The target is a bacterial zinc transporter, or possibly one domain of it. Its site is a helical surface of histidines, charged side chains and a few hydrophobic ones, bordered by a loop.

Target sequence: MTHHHHHDHDHGIGTSLSFDEKMIKLLEHWVKHNDDHAETYRDWAKKAKEKNMDEAGSLLEDAAEMTLAISKKFEEAARIIRR

Starting minibinder: SKKEKRQELKFLAGDLYEAVLLSIDENSKAYKTQKQALAVAEKLLAQVRGEDFSVEEAKKTAEKLRSIIEKLPEDQKKILSKKLNAVMKQIANQ

Computed backbone of the complex, before any changes:
Amino acid sequence: MTHHHHHDHDHGIGTSLSFDEKMIKLLEHWVKHNDDHAETYRDWAKKAKEKNMDEAGSLLEDAAEMTLAISKKFEEAARIIRR
Amino acid sequence: SKKEKRQELKFLAGDLYEAVLLSIDENSKAYKTQKQALAVAEKLLAQVRGEDFSVEEAKKTAEKLRSIIEKLPEDQKKILSKKLNAVMKQIANQ
Repeated sequence: MTHHHHHDHDHGIGTSLSFDEKMIKLLEHWVKHNDDHAETYRDWAKKAKEKNMDEAGSLLEDAAEMTLAISKKFEEAARIIRR
Repeated sequence: SKKEKRQELKFLAGDLYEAVLLSIDENSKAYKTQKQALAVAEKLLAQVRGEDFSVEEAKKTAEKLRSIIEKLPEDQKKILSKKLNAVMKQIANQ
């Protein structure tokens, strides 16, 4: 539900956590959560390659990159909701 | 490893934060308490994610969160206490 580009975001302590604010917090949390997952996937990709599991390791690197790409959608969604 | 233990703590603290966030109901009598829990859960997650992570400070924040969660309705208290217990166990395992 967006009408205008203005300061309709509540910065005060406020009596409510609106659906928009809850969704923005969730999206921002998911971005940081994804950073942690991507790091984990890369760490295990390295371990896999050290054990001669090169193909599995490369797939984990791909998964890490895909995870960060998903975060770009979350960031954009949060930006749109803030408008 | 130490890195793996910290990563697990980040995941558990994130899971707790998300559960607290999703529990918030502006029409609930517990709304003010739920928002207080969210603020403390957010602080705890920031501490766990920070480069200057301190077990002692994380324990203090987690204990504060526990005292707030104990004031929540029984259904929320049960779910959130379970998640907080997992976080506190992992803090102690650092």

The binder's first helix runs along the target from Lys22 to Lys47, while its following loop and second helix reach the target loop around Ser16. All structures and outcomes here are a model's predictions, unverified by measurement. Each variant is built on and compared with the current lead, initially the starting design. Swaps always refer to binder residues.

Problem: Binder Leu21 lies against target Lys22, Lys25 and Leu26, Ile24 meets target Leu17 and Lys22, and Glu42 pairs with target Lys25. What do Leu21→Gln, Ile24→Lys and Glu42→Asp do together?

Solution: Predicted affinity decreases sharply, and the binder cannot be placed reliably. Making two hydrophobic contacts polar while shortening an acid probably removes too much support.

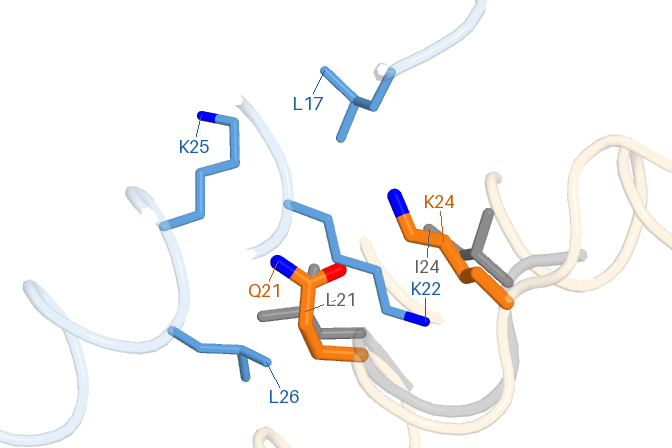
Leu21→Gln and Ile24→Lys beside target Leu17, Lys22, Lys25 and Leu26, with old side chains gray, new ones orange and target residues blue. Each close-up shows one of several predicted models, with close polar atoms joined by dashes; a bond that most other predictions lack is treated as absent in the text.

Problem: In the second helix, Lys35 hydrogen-bonds to the backbone of target Ile13. How does Lys35→Leu fare?

Solution: The modelled interface improves, making this the current lead. Leu35 rests against target Thr15 and Ser16, and binder Leu38 gains contact with target Ile13. Close packing may suit this loop better than a flexible, charged side chain.

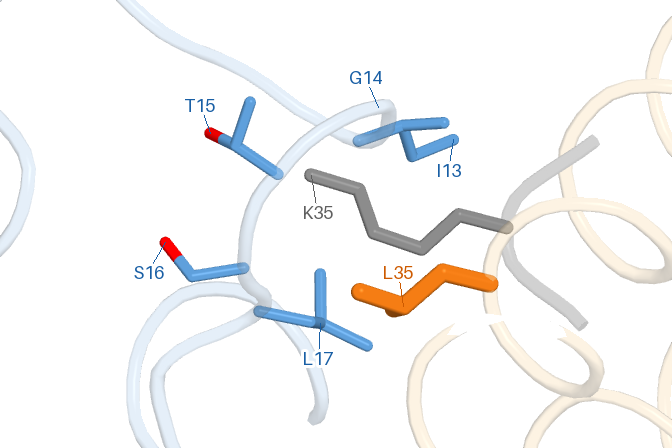
Lys35→Leu beside target residues Ile13 through Leu17.

Problem: First-helix Gln7 hydrogen-bonds to target Asp43, and second-helix Glu42 forms a salt bridge with target Lys25. What follows from Gln7→Lys and Glu42→Asp?

Solution: The pair is computed to be strongly unfavorable. Lys7 pairs with target Asp43, but Asp42 loses the Lys25 bridge, probably for lack of reach. Binder Lys3 also loses its bridge to target Glu39.

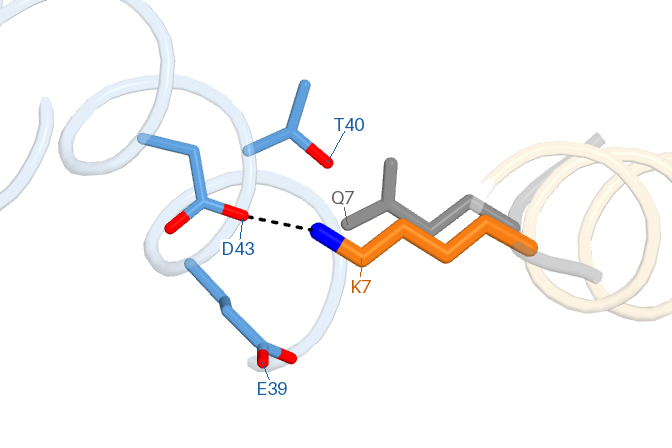
Gln7→Lys near target Glu39, Thr40 and Asp43.

Problem: First-helix Ala13 has no steady partner, and second-helix Lys32 only grazes target Thr15. What about Ala13→Ile with Lys32→Glu?

Solution: Predicted affinity decreases. Neither new residue holds a target contact, yet hydrogen bonds to target Asp43 and Trp30 disappear elsewhere. The local contacts do not explain why.

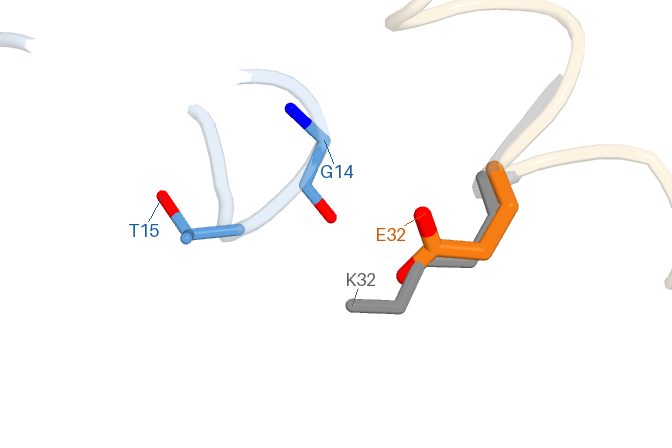
Lys32→Glu near target Gly14 and Thr15.

Problem: The backbone of first-helix Gly14 hydrogen-bonds to target His29, while Leu35 covers target Thr15 and Ser16. How do Gly14→Tyr and Leu35→Phe compare?

Solution: The modelled interface deteriorates markedly. Tyr14 reaches target His29, Lys32, His33 and Asp36, but packing against target Ser16 and Ile13 is lost. The rings may shift the fit, so added contacts need not mean improvement.

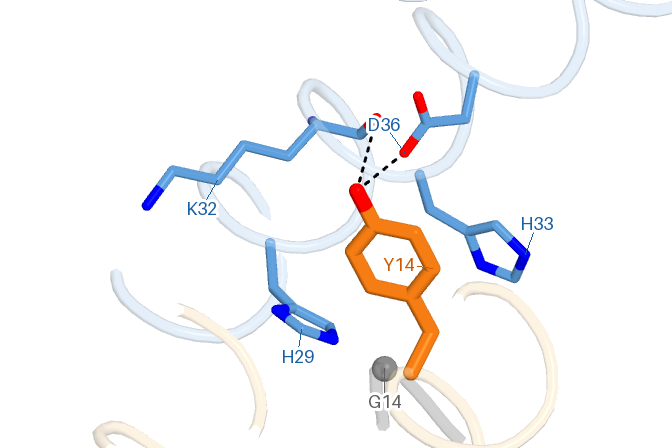
Gly14→Tyr among target His29, Lys32, His33 and Asp36.

Problem: Leu21 sits against target Lys22, Lys25 and Leu26, Leu22 brushes that patch, and Leu35 meets the target loop. What happens with Leu21→Asp, Leu22→Pro and Leu35→Arg?

Solution: This set is predicted to be severely damaging, leaving no dependable binding arrangement. Charges replace two packing side chains and proline can disrupt a helix, so any of the three could contribute.

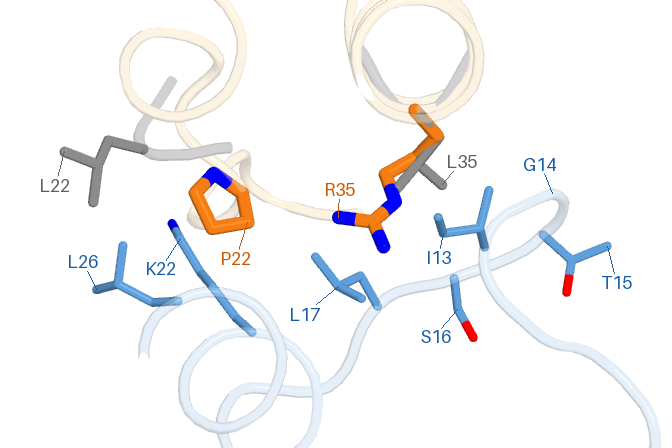
Leu35→Arg and Leu22→Pro, overlaid on the current lead's pose, with target Ile13 through Leu17, Lys22 and Leu26.

Problem: Gly14 and the loop residue Ile24 make backbone hydrogen bonds to target His29 and Lys22, respectively. What comes of Gly14→Ser with Ile24→Val?

Solution: Predicted affinity increases, and both swaps carry forward. Val24 keeps its bond and nestles against target Leu17, Ser14 makes only glancing contacts, and binder Arg49 pairs with target Asp36. Valine may fit the loop better, though neither swap is isolated.

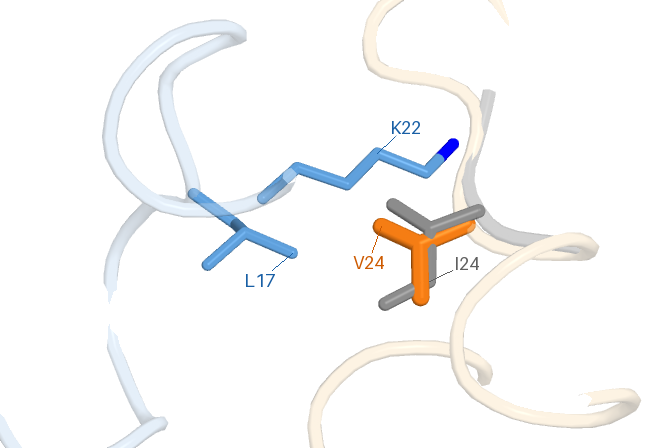
Ile24→Val with target Leu17 and Lys22.

Problem: Glu42 touches target Ile13 and bridges to target Lys25. What does Glu42→Trp do alone?

Solution: It is computed to be highly unfavorable. Trp42 merely skims target Lys32, and binder Phe11, Leu21 and Leu35 each lose a contact. The charge pair probably helps seat the second helix, consistent with the earlier aspartate variants.

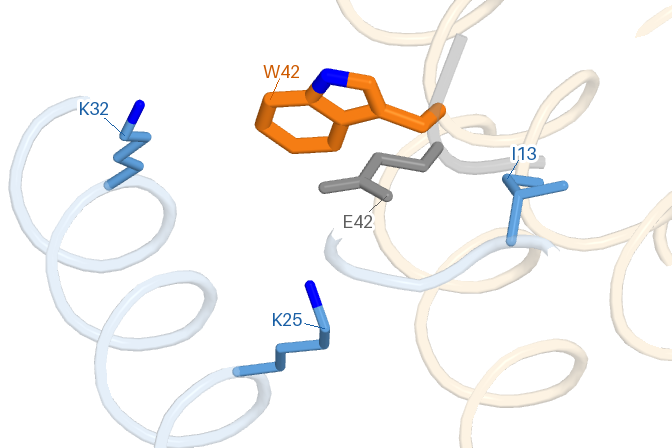
Glu42→Trp near target Ile13, Lys25 and Lys32.

Problem: Along the first helix, Glu4 pairs with target Lys47, Glu18 meets target Leu26 and Trp30, and Leu21 occupies the patch around target Lys25. How do Glu4→Ser, Glu18→Arg and Leu21→Phe fare?

Solution: Predicted affinity decreases greatly. Ser4 and Arg18 find no steady partners, Phe21 misses target Lys25, and binder Val24 loses its contacts. Removing two acids facing a lysine-bearing surface may be costly, as may the larger ring.

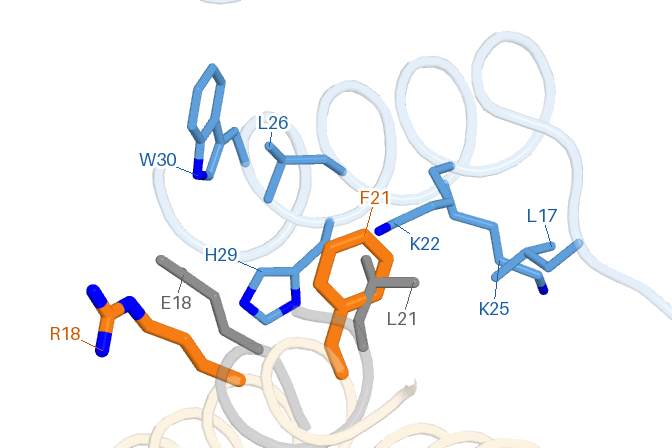
Leu21→Phe and Glu18→Arg with target Leu17, Lys22, Lys25, Leu26, His29 and Trp30.

Problem: Lys10 leans on target Asp36, Phe11 on target His33, Asp36 and His37, and Leu21 on the patch around target Leu26. What results from Lys10→Val, Phe11→His and Leu21→Asp?

Solution: The modelled interface deteriorates badly, with no trustworthy placement. Burying aspartate against leucine and the hydrocarbon stems of lysines is a plausible cause, although the other swaps may contribute.

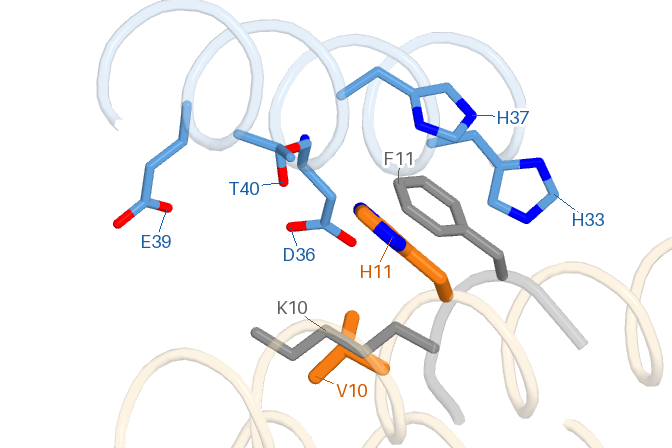
Phe11→His and Lys10→Val near target His33, Asp36, His37, Glu39 and Thr40.

Problem: In the binder loop, Tyr31 touches target Ser16 and hydrogen-bonds to the backbone of target Leu17. What is the effect of Tyr31→Ser?

Solution: The swap is predicted to be advantageous and joins the current lead. Ser31 has no lasting target contact, but binder Glu26 now meets target Phe19, and binder Leu38 meets target Lys25. Removing the ring may let its neighbors settle closer.

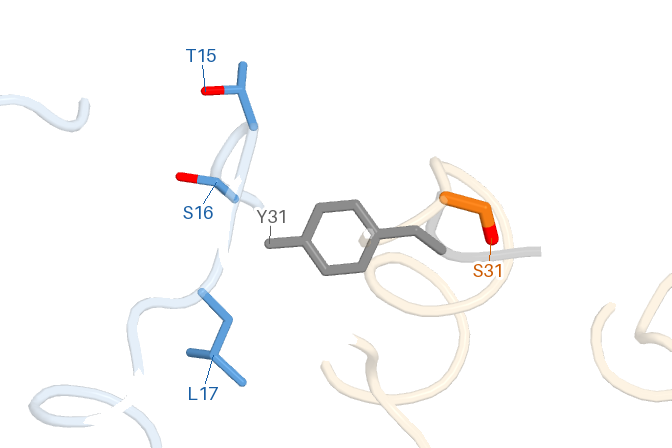
Tyr31→Ser beside target Thr15, Ser16 and Leu17.

Problem: First-helix Lys3 bridges to target Glu39 and Asp43, while second-helix Ala39 has no regular partner. What do Lys3→Tyr and Ala39→Phe bring?

Solution: A large decrease in predicted affinity follows. Tyr3 touches target Asp43 but forms neither salt bridge, and Phe39 hardly reaches target Ile13. Losing a positive charge at this acidic patch is the likely cost.

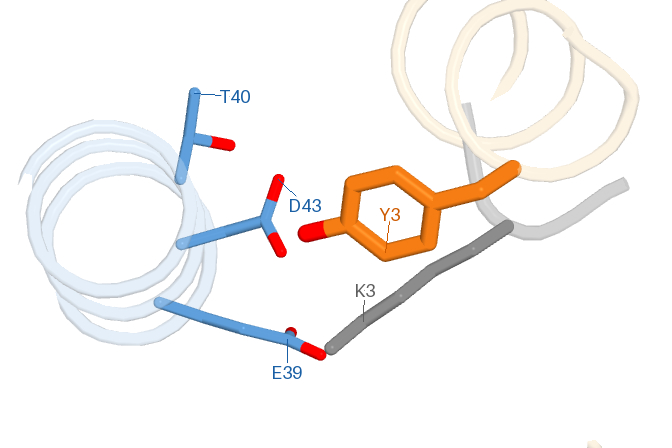
Lys3→Tyr near target Glu39, Thr40 and Asp43.

Problem: In the second helix, Gln36 has no steady target contact, while Leu38 and Glu42 both engage target Lys25. What about Gln36→Val, Leu38→Glu and Glu42→Tyr?

Solution: The combination is computed to be very unfavorable, and no convincing complex emerges. An acid at position 38 apparently cannot replace the original packing and salt bridge in this setting.

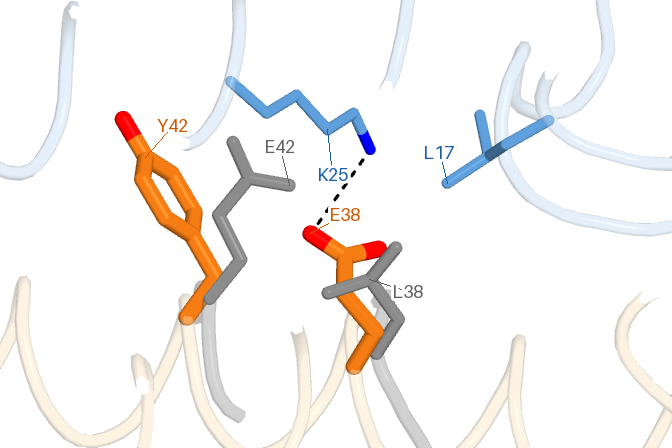
Leu38→Glu and Glu42→Tyr with target Leu17 and Lys25.

Problem: Phe11 covers target His33, Asp36 and His37, while Glu18 touches target Leu26 and His29 and hydrogen-bonds to target Trp30. How do Phe11→Arg and Glu18→Trp perform?

Solution: Predicted affinity decreases steeply, and the binder's position becomes uncertain. Arginine may suit the histidine patch poorly, and tryptophan cannot accept a hydrogen bond as glutamate does.

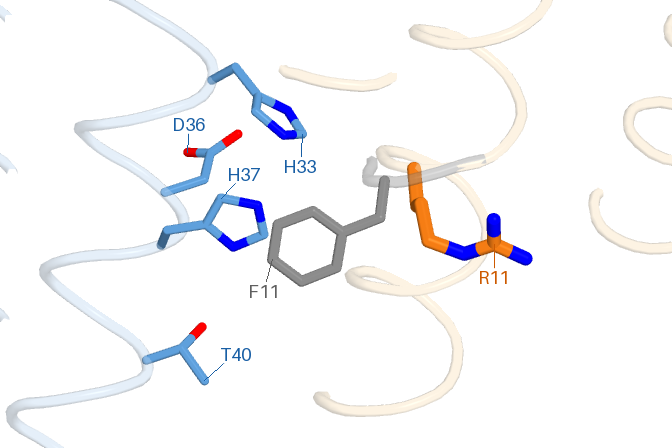
Phe11→Arg among target His33, Asp36, His37 and Thr40.

Problem: Leu21 contacts target Lys22, Lys25 and Leu26, loop residue Asn27 shares a backbone hydrogen bond with target Leu17, and Gln36 lacks a partner. What follows from Leu21→Trp, Asn27→Phe and Gln36→Val?

Solution: They are predicted to be heavily damaging, with no reliable docking. Tryptophan may overfill its site, or phenylalanine may reshape the binder loop.

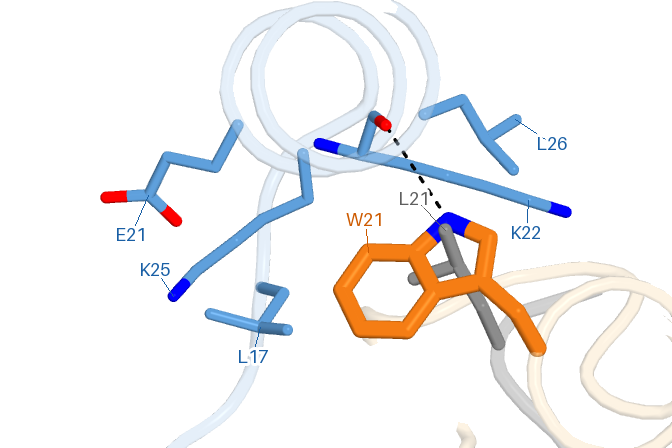
Leu21→Trp near target Leu17, Glu21, Lys22, Lys25 and Leu26.

Problem: Gln7 hydrogen-bonds to target Asp43, Phe11 covers target His33, Asp36 and His37, and Ser14 touches target His33. What happens with Gln7→Asn, Phe11→Ile and Ser14→Gly?

Solution: The modelled interface improves, and this variant becomes the current lead. Asn7 hydrogen-bonds to target Thr40 and the Asp36 backbone, Ile11 keeps the ring's partners, and Gly14 regains its bond to target His29. Binder Asp15 also bonds to target His33. Smaller side chains may seat the helix more snugly, but the credit cannot be divided.

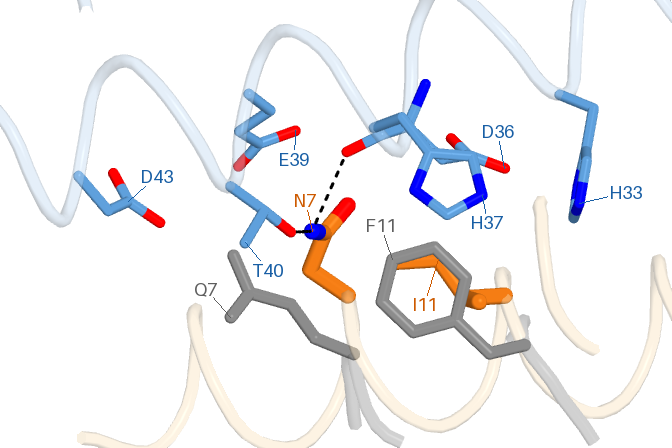
Phe11→Ile and Gln7→Asn with target His33, Asp36, His37, Glu39, Thr40 and Asp43.

Problem: Leu22 contacts target Lys22 and Leu26, Leu35 covers target Thr15 and Ser16, and Leu38 grazes target Leu17. How do Leu22→Gln, Leu35→His and Leu38→Phe fare?

Solution: Predicted affinity decreases. His35 bonds to the target Thr15 backbone and Phe38 meets target Leu17 and Lys25, but Gln22 loses target Leu26 and binder Val24 loses target Leu17. The lost hydrophobic packing may outweigh the gains.

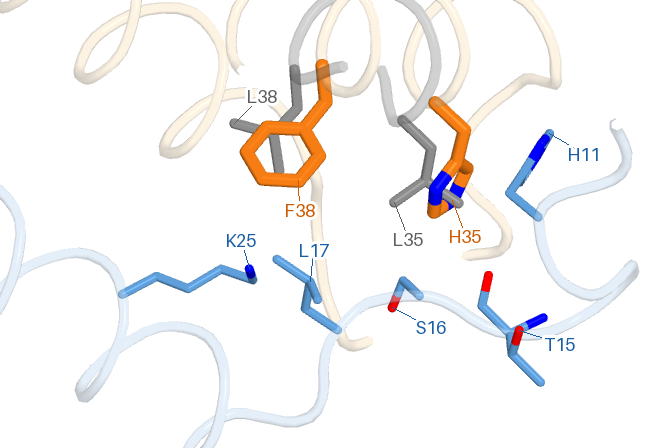
Leu35→His and Leu38→Phe near target His11, Thr15, Ser16, Leu17 and Lys25.

The best design overall carries Gln7→Asn, Phe11→Ile, Ile24→Val, Tyr31→Ser and Lys35→Leu. Its interface is confidently modelled and is computed to be far more favorable than that of the starting design.

Final sequence: SKKEKRNELKILAGDLYEAVLLSVDENSKASKTQLQALAVAEKLLAQVRGEDFSVEEAKKTAEKLRSIIEKLPEDQKKILSKKLNAVMKQIANQ

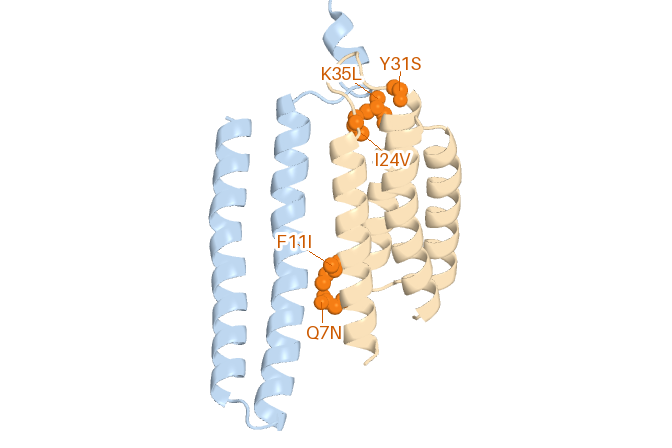
The final complex, with the target pale blue, the binder pale orange and side chains that differ from the start as orange spheres.

Against this target, the predictions favor medium-sized hydrophobic side chains: binder Ile11 on target His33 and His37, Leu21 and Leu22 around target Leu26, and Val24 and Leu35 along the target loop. They favor complementary charges around this packing, with binder Lys3, Glu4, Glu42 and Arg49 meeting target Glu39, Lys47, Lys25 and Asp36, respectively. Binder Asn7 and Glu18 supply hydrogen bonds, while positions 14 and 31 appear best kept small.

The evidence is clearest for binder Ser31, Leu35 and Glu42, whose positions are each tested alone. The predictions disfavor losing the salt bridge to target Lys25 and, less certainly because those swaps come in groups, removing binder Lys3, putting a charge at position 11, or making position 21 polar or bulky.